# Binder variants against anaerobic dimethyl sulfoxide reductase chain B

The target was bacterial anaerobic dimethyl sulfoxide reductase chain B.

Target sequence: MVTTTRPLTLEDFEGDDPVSSSSGGLLTRLLDEQKTLTAVEEFSINHDQESAPSQSRYYSKLMPVSVPGEGEQYAFEVELDRCSGCKACVTACHSLNGLDESETWRDVGLLIGGTESNPVMQHVTTACHHCVEPGCLTACPVNAYEKDPQTGIVRHLDDQCFGCQYCTLACPYNVPKYHSKKGIVRKCDMCSSRLDVGEAPACVQACPHEAISIKVVNSRR

Starting binder, the initial reference: QLILNIHFPPLEPISAERMKEMAERLMKYAERQYKKYSKDPDKEFEYKMEYEIDEDGDINKVIMYPEGIEVILNKLSDNLMHLIIIIPLN

Predicted structure:
């Protein structure tokens, strides 16, 4: 049985079909997910302000107090009202991870909606969702994806990939990207190596409006 | 015995050099699976690569035969690849 013809990209969702942005397509689902995460942020901020200040860093309110416990995982949270569309997060991600000119892991899109008399435009910064049940992991024929049992971070194992790109078709958010010179797929790993040493992801650290944070969420969602 | 048998559509035409590279990566995957599940995980393999070449001089099939492990990568058309991996676990 022959599979699909091409992967969808974030640009496909933003540039080709204004009706999709207004009619509840992938872009509407992304907005709904972001709104859900905002409530978790409010509780986390109040708790963090009561935490020990000696462990604080410049961006400590954008990071969780503790590592995830049982049934929990890390997630990106985006406060959409703070996103100006400046792409500082995109540039920082690109630079830190040595991305090719054709690769984008953190991206900023534009949602357009409303009415002719009351148009609405909303910038959205997005990256890998590190899904509870990741389609990329399920679809990979050679097990080149791994979900960390403690953090929930989904990592691509570059040395196990042979470049079939099936995962790009399986991800509903168009996150995995093919690197044509390397002949493999790569994607956002939540800057896991920085998290291991207590640093924030590049996108979190770079946002001048503090629109992006890491939270601990329930992994059963 | 572990068997992988899949079809996938390449998004770009696959060069002969890329097919060889894919086959090499797939053999490394097969060896890792053998070492993980085999009763003789320290067994070493010597790769043998064989190619079938189409009328245009392009590689349309790569076969690798480390004793007992088979990796076969077929180009069925410009838009369809067929991969078979057979790993004996005893």
């Amino acid at each position: 049985m022959v599979t699909t013809t091409r992967p969808l990209t974030l640009e496909d969702f933003e540039g080709d079909d204004p009706v999709s942005s207004s009619s509840g397509g992938l872009l509407t689902r992304l907005l709904d997910e972001q709104k859900t995460l905002t409530a978790v942020e409010e509780f986390s901020i109040n708790h963090d302000q009561e935490s020990a200040p000696s462990q604080s860093r410049y961006y400590s309110k954008l990071m969780p107090v503790s590592v995830p416990g049982e049934g929990e995982q890390y997630a990106f949270e985006v406060e959409l009202d703070r996103c100006s569309g400046c792409k500082a997060c995109v540039t920082a991600c690109h630079s830190l991870n040595g991305l090719d000119e054709s690769e984008t892991w953190r991206d900023v899109g534009l949602l357009i909606g409303g009415t002719e008399s009351n148009p609405v435009m909303q910038h959205v910064t997005t990256a890998c969702h590190h899904c509870v049940e990741p389609g990329c992991l399920t679809a990979c024929p050679v097990n080149a994806y791994e979900k960390d049992p403690q953090t929930g971070i989904v990592r691509h194992l570059d040395d196990q990939c042979f470049g079939c790109q099936y995962c790009t078709l399986a991800c509903p958010y168009n996150v995995p990207k093919y690197h044509s010179k390397k002949g493999i797929v790569r994607k956002c790993d939540m800057c896991s190596s920085r998290l291991d040493v207590g640093e924030a992801p590049a996108c979190v650290q770079a946002c001048p409006h503090e629109a992006i944070s890491i939270k601990v969420v329930n992994s059963r969602r | 015995q572990l068997i992988l048998n899949i079809h996938f559509p390449p998004l770009e035409p696959i060069s002969a050099e890329r097919m060889k590279e894919m086959a090499e990566r797939l053999m490394k995957y097969a060896e890792r699976q053998y070492k993980k599940y085999s009763k003789d995980p320290d067994k070493e393999f010597e790769y043998k690569m064989e190619y079938e070449i189409d009328e245009d001089g392009d590689i349309n099939k790569v076969i690798m035969y480390p004793e007992g492990i088979e990796v076969i990568l077929n180009k069925l058309s410009d838009n369809l690849m067929h991969l078979i991996i057979i790993i004996p676990l005893n």

Every structure and outcome below was computed, with no laboratory measurement.

## Helix 1 and neighbouring positions

Variant 1 was F8Q+L26V+Y29L+R32Q. Binder Phe8, in strand 1, had packed against target Phe162 and Cys164. In helix 1, Leu26 had touched target Phe162, Tyr29 target Val142, and Arg32 target Gln160 and the Asp159 backbone. The variant was predicted to bind far more loosely than the reference. No reliable pose emerged, possibly because losing two aromatic rings and shortening a leucine stripped away hydrophobic packing.

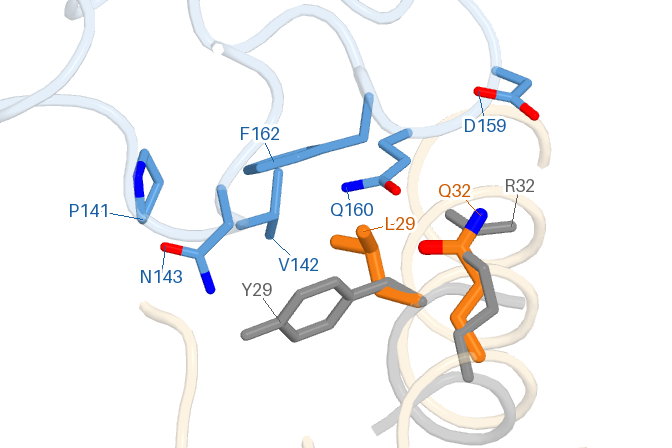
Y29L+R32Q laid onto the earlier pose near target Val142, Asp159 and Gln160, with old side chains gray, new ones orange and target residues blue. These views use one predicted model apiece and draw its polar contacts as dashes; the text follows the consensus of the predictions, so the two can differ.

Variant 2 was E12F+R18M. Binder loop residue Glu12 had grazed target Tyr178 and Ser180, while Arg18 in helix 1 had hydrogen-bonded to the target's Ser180 backbone and packed on Gly183. With these substitutions, the target was expected to be held much more weakly. The binder could not be placed confidently. Methionine cannot replace arginine's hydrogen bond, although Phe12 may also have contributed.

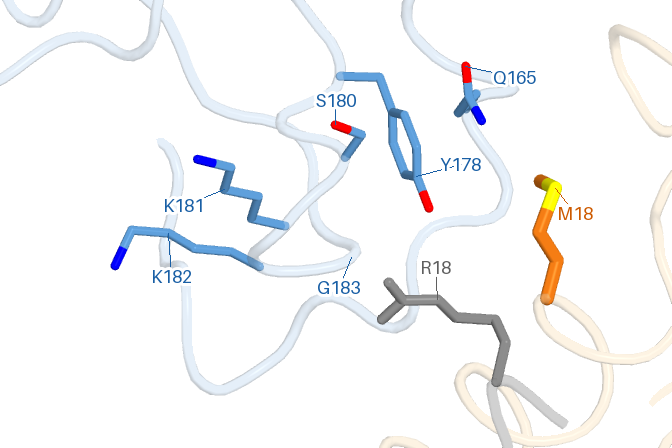
R18M near target Tyr178, Ser180 and Gly183.

Variant 3 was L4W+R18F+R32I+L80Y. Binder Leu4, in strand 1, had rested on target Pro141, both arginines had hydrogen-bonded to the target backbone, and Leu80 in strand 5 had lacked a stable contact. The predicted effect was much weaker binding. The pose was unresolved, plausibly because two hydrogen-bond donors had become nonpolar.

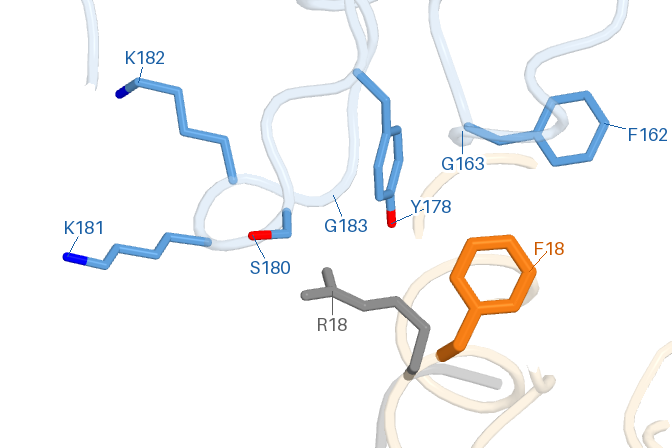
R18F laid onto the earlier pose near target Ser180 and Gly183.

## Strand 1, its adjoining loop and helix 1

Variant 4 was I3T+P10Q. Neither binder Ile3, in strand 1, nor Pro10, in the following loop, had touched the target consistently. The binder ended up binding better in the prediction and became the reference. Thr3 still made no stable contact, but Gln10 hydrogen-bonded to the target's Gly163 backbone. The pose shifted, costing binder Leu11 its packing on target Gln165 and binder Arg32 its bond to target Asp159. Glutamine's amide, a donor that proline lacks, may explain the gain, though it was not tested alone.

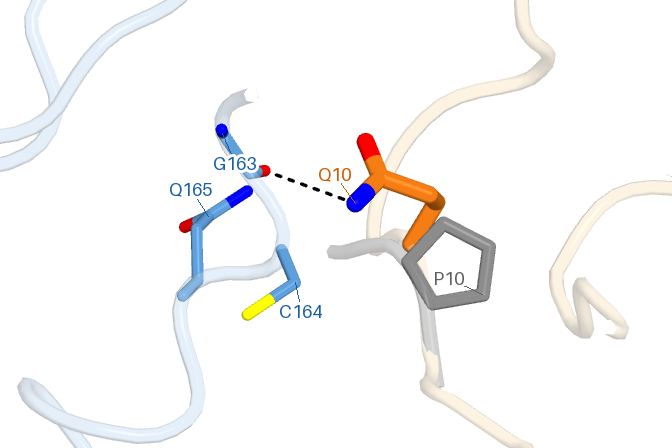
P10Q beside target Gly163, Cys164 and Gln165.

Variant 5 was I6A+F8I+R25F+Y29R. In binder strand 1, Ile6 had packed on target Pro141, and Phe8 on target Phe162, Cys164 and Tyr166. In helix 1, Tyr29 had touched target Val142, while Arg25 had hydrogen-bonded to the target's Asp158 and Cys161 backbones and lain against Phe162 and Ile184. Here predicted binding dropped sharply, with no dependable pose. The substitutions probably thinned the nonpolar packing while removing a polar anchor.

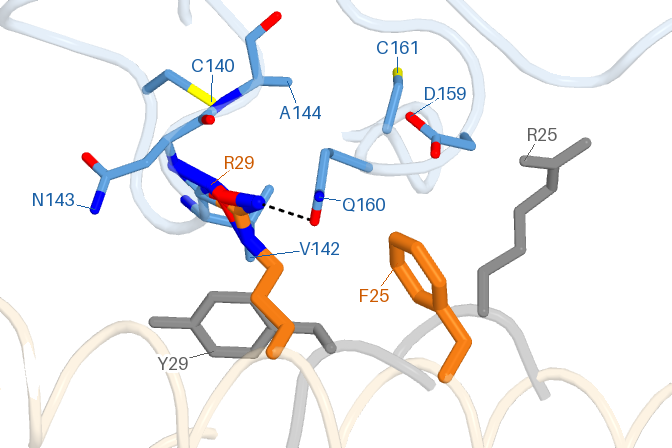
R25F+Y29R near target Val142, Asp159, Gln160 and Cys161.

Variant 6 was L4M+P9N+R25A+R32Q. Binder Leu4 had touched target Pro141, and Pro9 in strand 1 had brushed target Cys164, Tyr166 and Leu169. Binder Arg25 had made its backbone bonds, and Arg32 had packed on target Gln160. Modelled affinity fell steeply, and the binding position was uncertain. Alanine can supply neither the reach nor the hydrogen bonds of Arg25, making it a plausible cause among the four.

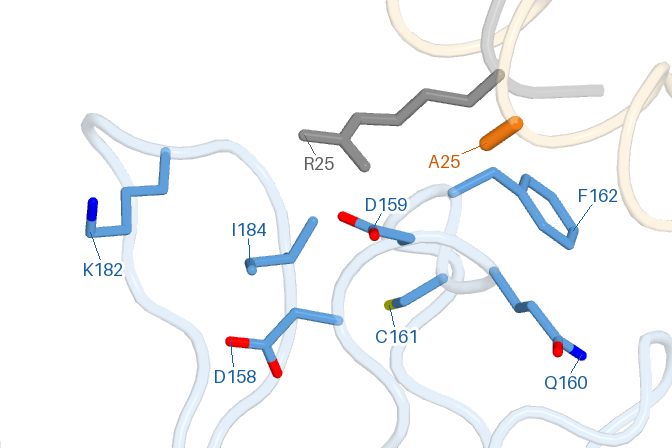
R25A near target Asp158, Cys161, Phe162 and Ile184.

Variant 7 was L4R+E21Q+Y29F. Binder Leu4 and Tyr29 had packed on target Pro141 and Val142, respectively, while Glu21 in helix 1 had made no lasting contact. The result was a tighter predicted binder, which became the reference. In a different pose, Arg4 still packed on target Pro141, Gln21 hydrogen-bonded to the target's Ser180 backbone, and Phe29 touched target Val142 and Gln160. Arginine's aliphatic stem can pack much as leucine does, and glutamine can donate a bond where glutamate cannot. Any of the three may have helped.

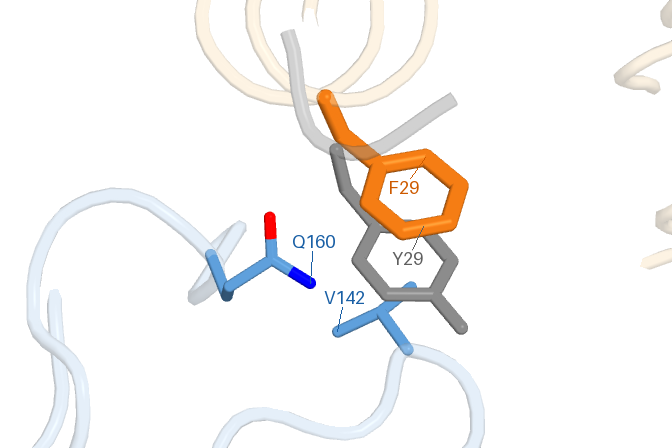
Y29F beside target Val142 and Gln160, with the old binder laid onto the new pose.

Variant 8 was Q21E+L26A+I53S. Binder Gln21 had bonded to the target's Ser180 backbone, Leu26 had packed on target Phe162, and Ile53 in strand 2 had skimmed target Thr4. Once these changes were made, a far weaker hold was predicted, without a credible pose. Earlier references had docked with Glu21, so shrinking the two hydrophobic residues probably contributed.

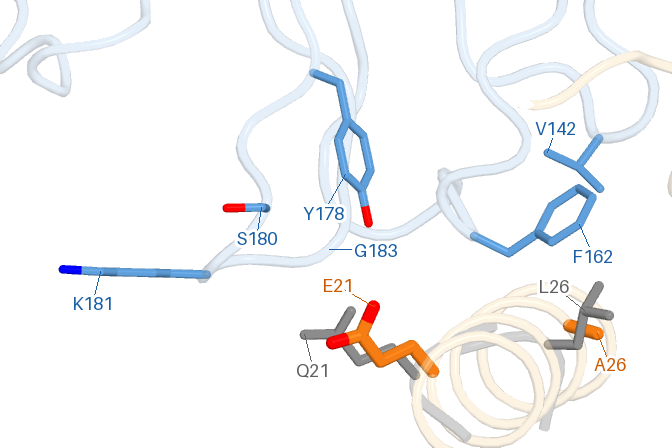
Q21E+L26A laid onto the earlier pose near target Phe162 and Ser180.

Variant 9 was R4K+P9G+R25K+F29V. Binder Arg4 had packed on target Pro141, Pro9 on target Tyr166 and Leu169, and Phe29 on target Val142 and Gln160. Binder Arg25 had bridged the target's Asp158 and Cys161 backbones. The expected effect was much weaker binding, and no pose was convincing. Lysine keeps the charge but lacks arginine's broad array of donors, while glycine and valine offer less packing surface. Either loss could have mattered.

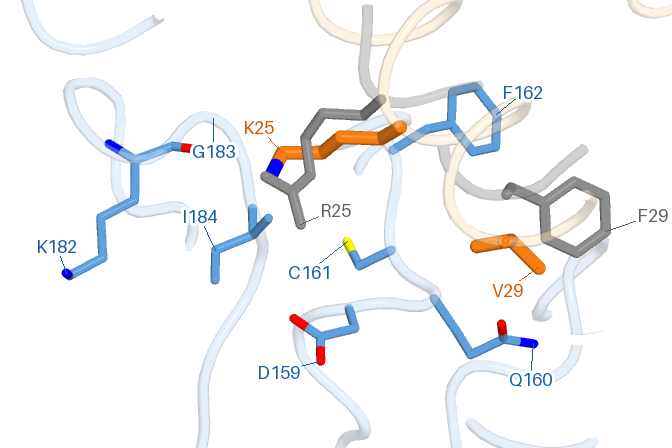
R25K+F29V laid onto the earlier pose near target Gln160, Cys161 and Phe162.

## The interface rim and surrounding scaffold

Variant 10 was R4H+M27L+E55R. Binder Arg4 had lain on target Pro141, Met27 in helix 1 had lacked a stable contact, and loop residue Glu55 had grazed target Val2. The binder ended up binding far worse in the model. The pose shifted, and none of the new residues touched the target consistently. Histidine may have lacked the aliphatic surface with which both leucine and arginine had met target Pro141.

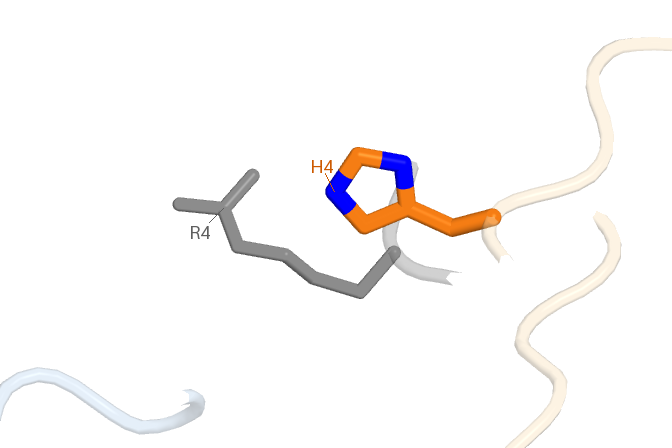
R4H with the old binder laid onto the new pose and no target residue close enough to draw.

Variant 11 was L11Y+M22F+E55I. Binder loop residue Leu11 had packed on target Leu169, Met22 in helix 1 on target Phe162 and Gly163, and Glu55 lightly on target Val2. These substitutions greatly lowered predicted binding. In a shifted pose, Tyr11 met target Gln165, Phe22 retained only target Phe162, and Ile55 had no stable contact. Binder Arg18 gained a hydrogen bond to target Tyr178, but binder Gln21 lost its bond to target Ser180. Rigid rings may have fitted less well than the flexible side chains they replaced.

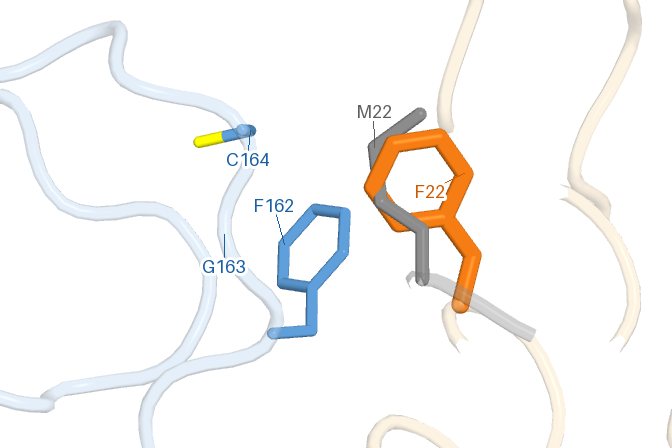
M22F beside target Phe162, Gly163 and Cys164.

Variant 12 was K36L+V71I+I84H+P88R. These binder positions, in helix 1, strand 4, strand 5 and a loop, respectively, had made no persistent target contact. Computed affinity rose, and the variant became the reference. The new residues also lacked stable contacts, but binder Arg4 gained a hydrogen bond to target Asn143, and binder Gln33 one to target Gln160. The effect was presumably indirect, and the contacts did not reveal which substitution caused it.

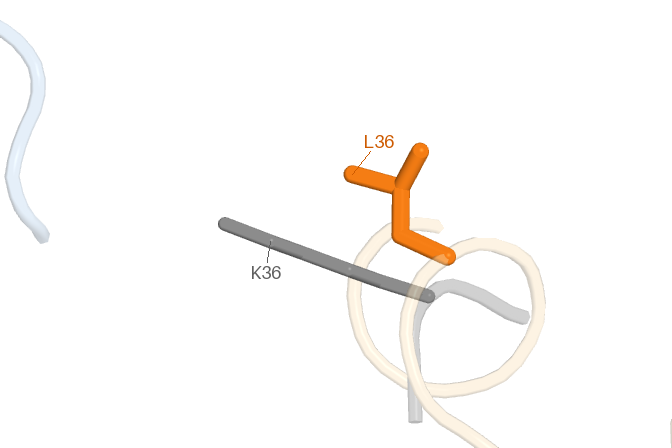
K36L with the old binder laid onto the new pose and no target residue close enough to draw.

## Contacts around target Gln160 and Phe162

Variant 13 was L2G+R25E+Q33D+L83P. Binder Leu2, in strand 1, had brushed target Pro141 and Asn143, and Leu83 in strand 5 had packed on target Pro141 and Phe162. In helix 1, Arg25 had bonded to the target's Asp158 and Cys161 backbones, and Gln33 to target Gln160. The variant was a far looser predicted binder than the reference. It adopted another pose, with Glu25 only grazing target Leu169, Asp33 grazing target Cys164 and Tyr166, and neither Gly2 nor Pro83 in stable contact. Carboxylates probably suited this acidic patch poorly, and proline may have disrupted the strand.

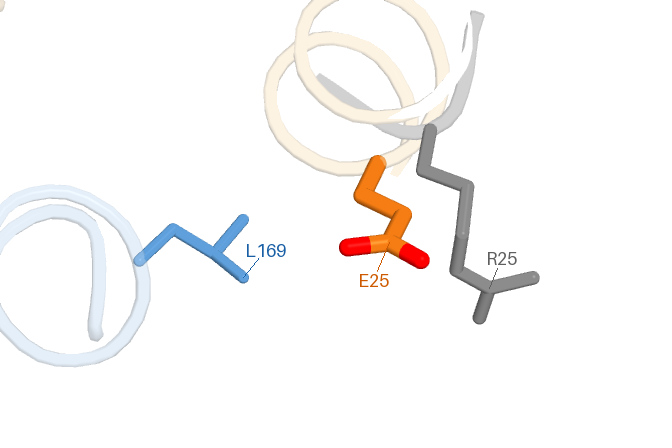
R25E near target Leu169, with the old binder laid onto the new pose.

Variant 14 was L26I+R32K. Binder Leu26 had packed on target Phe162, while Arg32 had packed on target Asp159 and hydrogen-bonded to Gln160. With this pair, the target was expected to be held much more weakly. Ile26 still touched target Phe162 and Lys32 still bonded to target Gln160, but no longer packed on Asp159. As the pose shifted, binder Arg4 and Arg18 found new backbone bonds, while binder Pro9 lost target Leu169, Gln10 its bond to target Cys164, and Arg18 its bond to target Gly163. Small changes in shape may have displaced the wider interface, though the contacts only partly explained so large a drop.

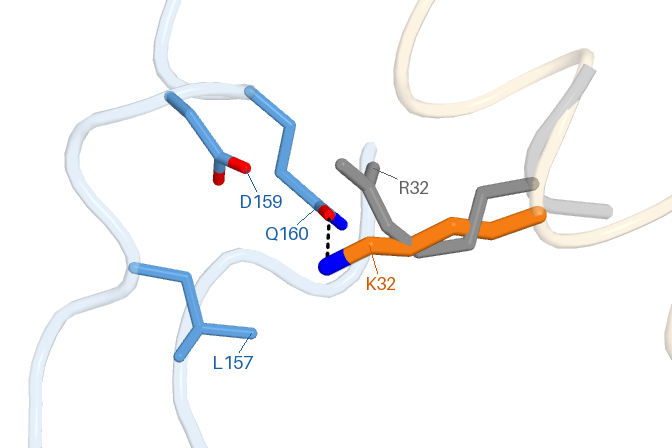
R32K near target Asp159 and Gln160, with the old binder laid onto the new pose.

Variant 15 was P9R+Q33Y+I85M. Binder Pro9 had packed on target Tyr166 and Leu169, Gln33 had bonded to target Gln160, and Ile85 in strand 5 had skimmed target Pro141 and Val142. These substitutions were predicted to weaken binding greatly. In a shifted pose, Arg9 merely brushed target Cys164 and Gln165, Tyr33 grazed target Asn143, and Met85 kept isoleucine's light contacts. Binder Arg4, Gln10 and Phe29 gained interactions, but hydrogen bonds to target Asn143, Gly163 and Tyr178 were lost from binder Arg4, Arg18 and Gln21, respectively. The larger residues at positions 9 and 33 may have upset the fit.

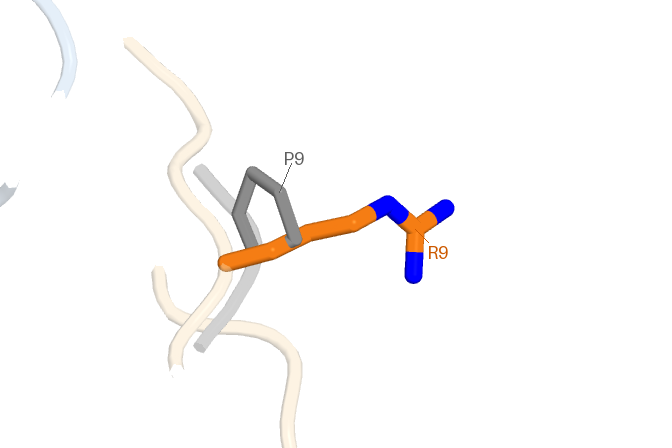
P9R with the old binder laid onto the new pose and no target residue close enough to draw.

## The interface as a whole

Variant 12 was the best overall, carrying I3T+L4R+P10Q+E21Q+Y29F+K36L+V71I+I84H+P88R. It was predicted to bind far better than the starting design, with a confidently modelled interface.

Final binder sequence: QLTRNIHFPQLEPISAERMKQMAERLMKFAERQYKLYSKDPDKEFEYKMEYEIDEDGDINKVIMYPEGIEIILNKLSDNLMHLHIIIRLN

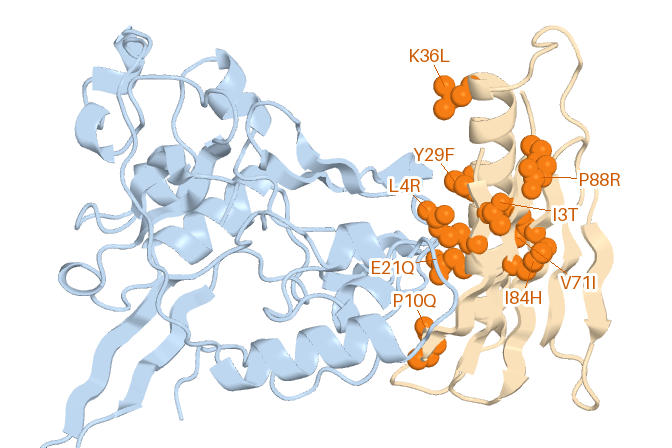
The final complex, with the target pale blue, the binder pale orange and side chains that differ from the start as orange spheres.

Because every variant combined substitutions, preferences at single positions remained inferences. The predictions favored a hydrophobic core of binder Phe8, Met22, Leu26 and Leu83 around target Phe162. Beside it, they favored binder Ile6 and the stem of Arg4 on target Pro141, an aromatic residue at position 29 on target Val142, and binder Pro9 and Leu11 on target Leu169.

Around this core, the predictions favored long hydrogen-bond donors. Binder Arg25 engaged the target's Asp158 and Cys161 backbones, Arg18 its Gly163 backbone and Gln10 its Cys164 backbone. Binder Arg4 bonded to target Asn143, Gln21 to target Tyr178, and both Arg32 and Gln33 to target Gln160.

The changes to avoid, on these predictions, were replacing binder Arg18, Arg25 or Arg32, shrinking or reshaping the residues around target Phe162, exchanging binder Pro9, and placing acidic side chains near target Asp158 and Asp159.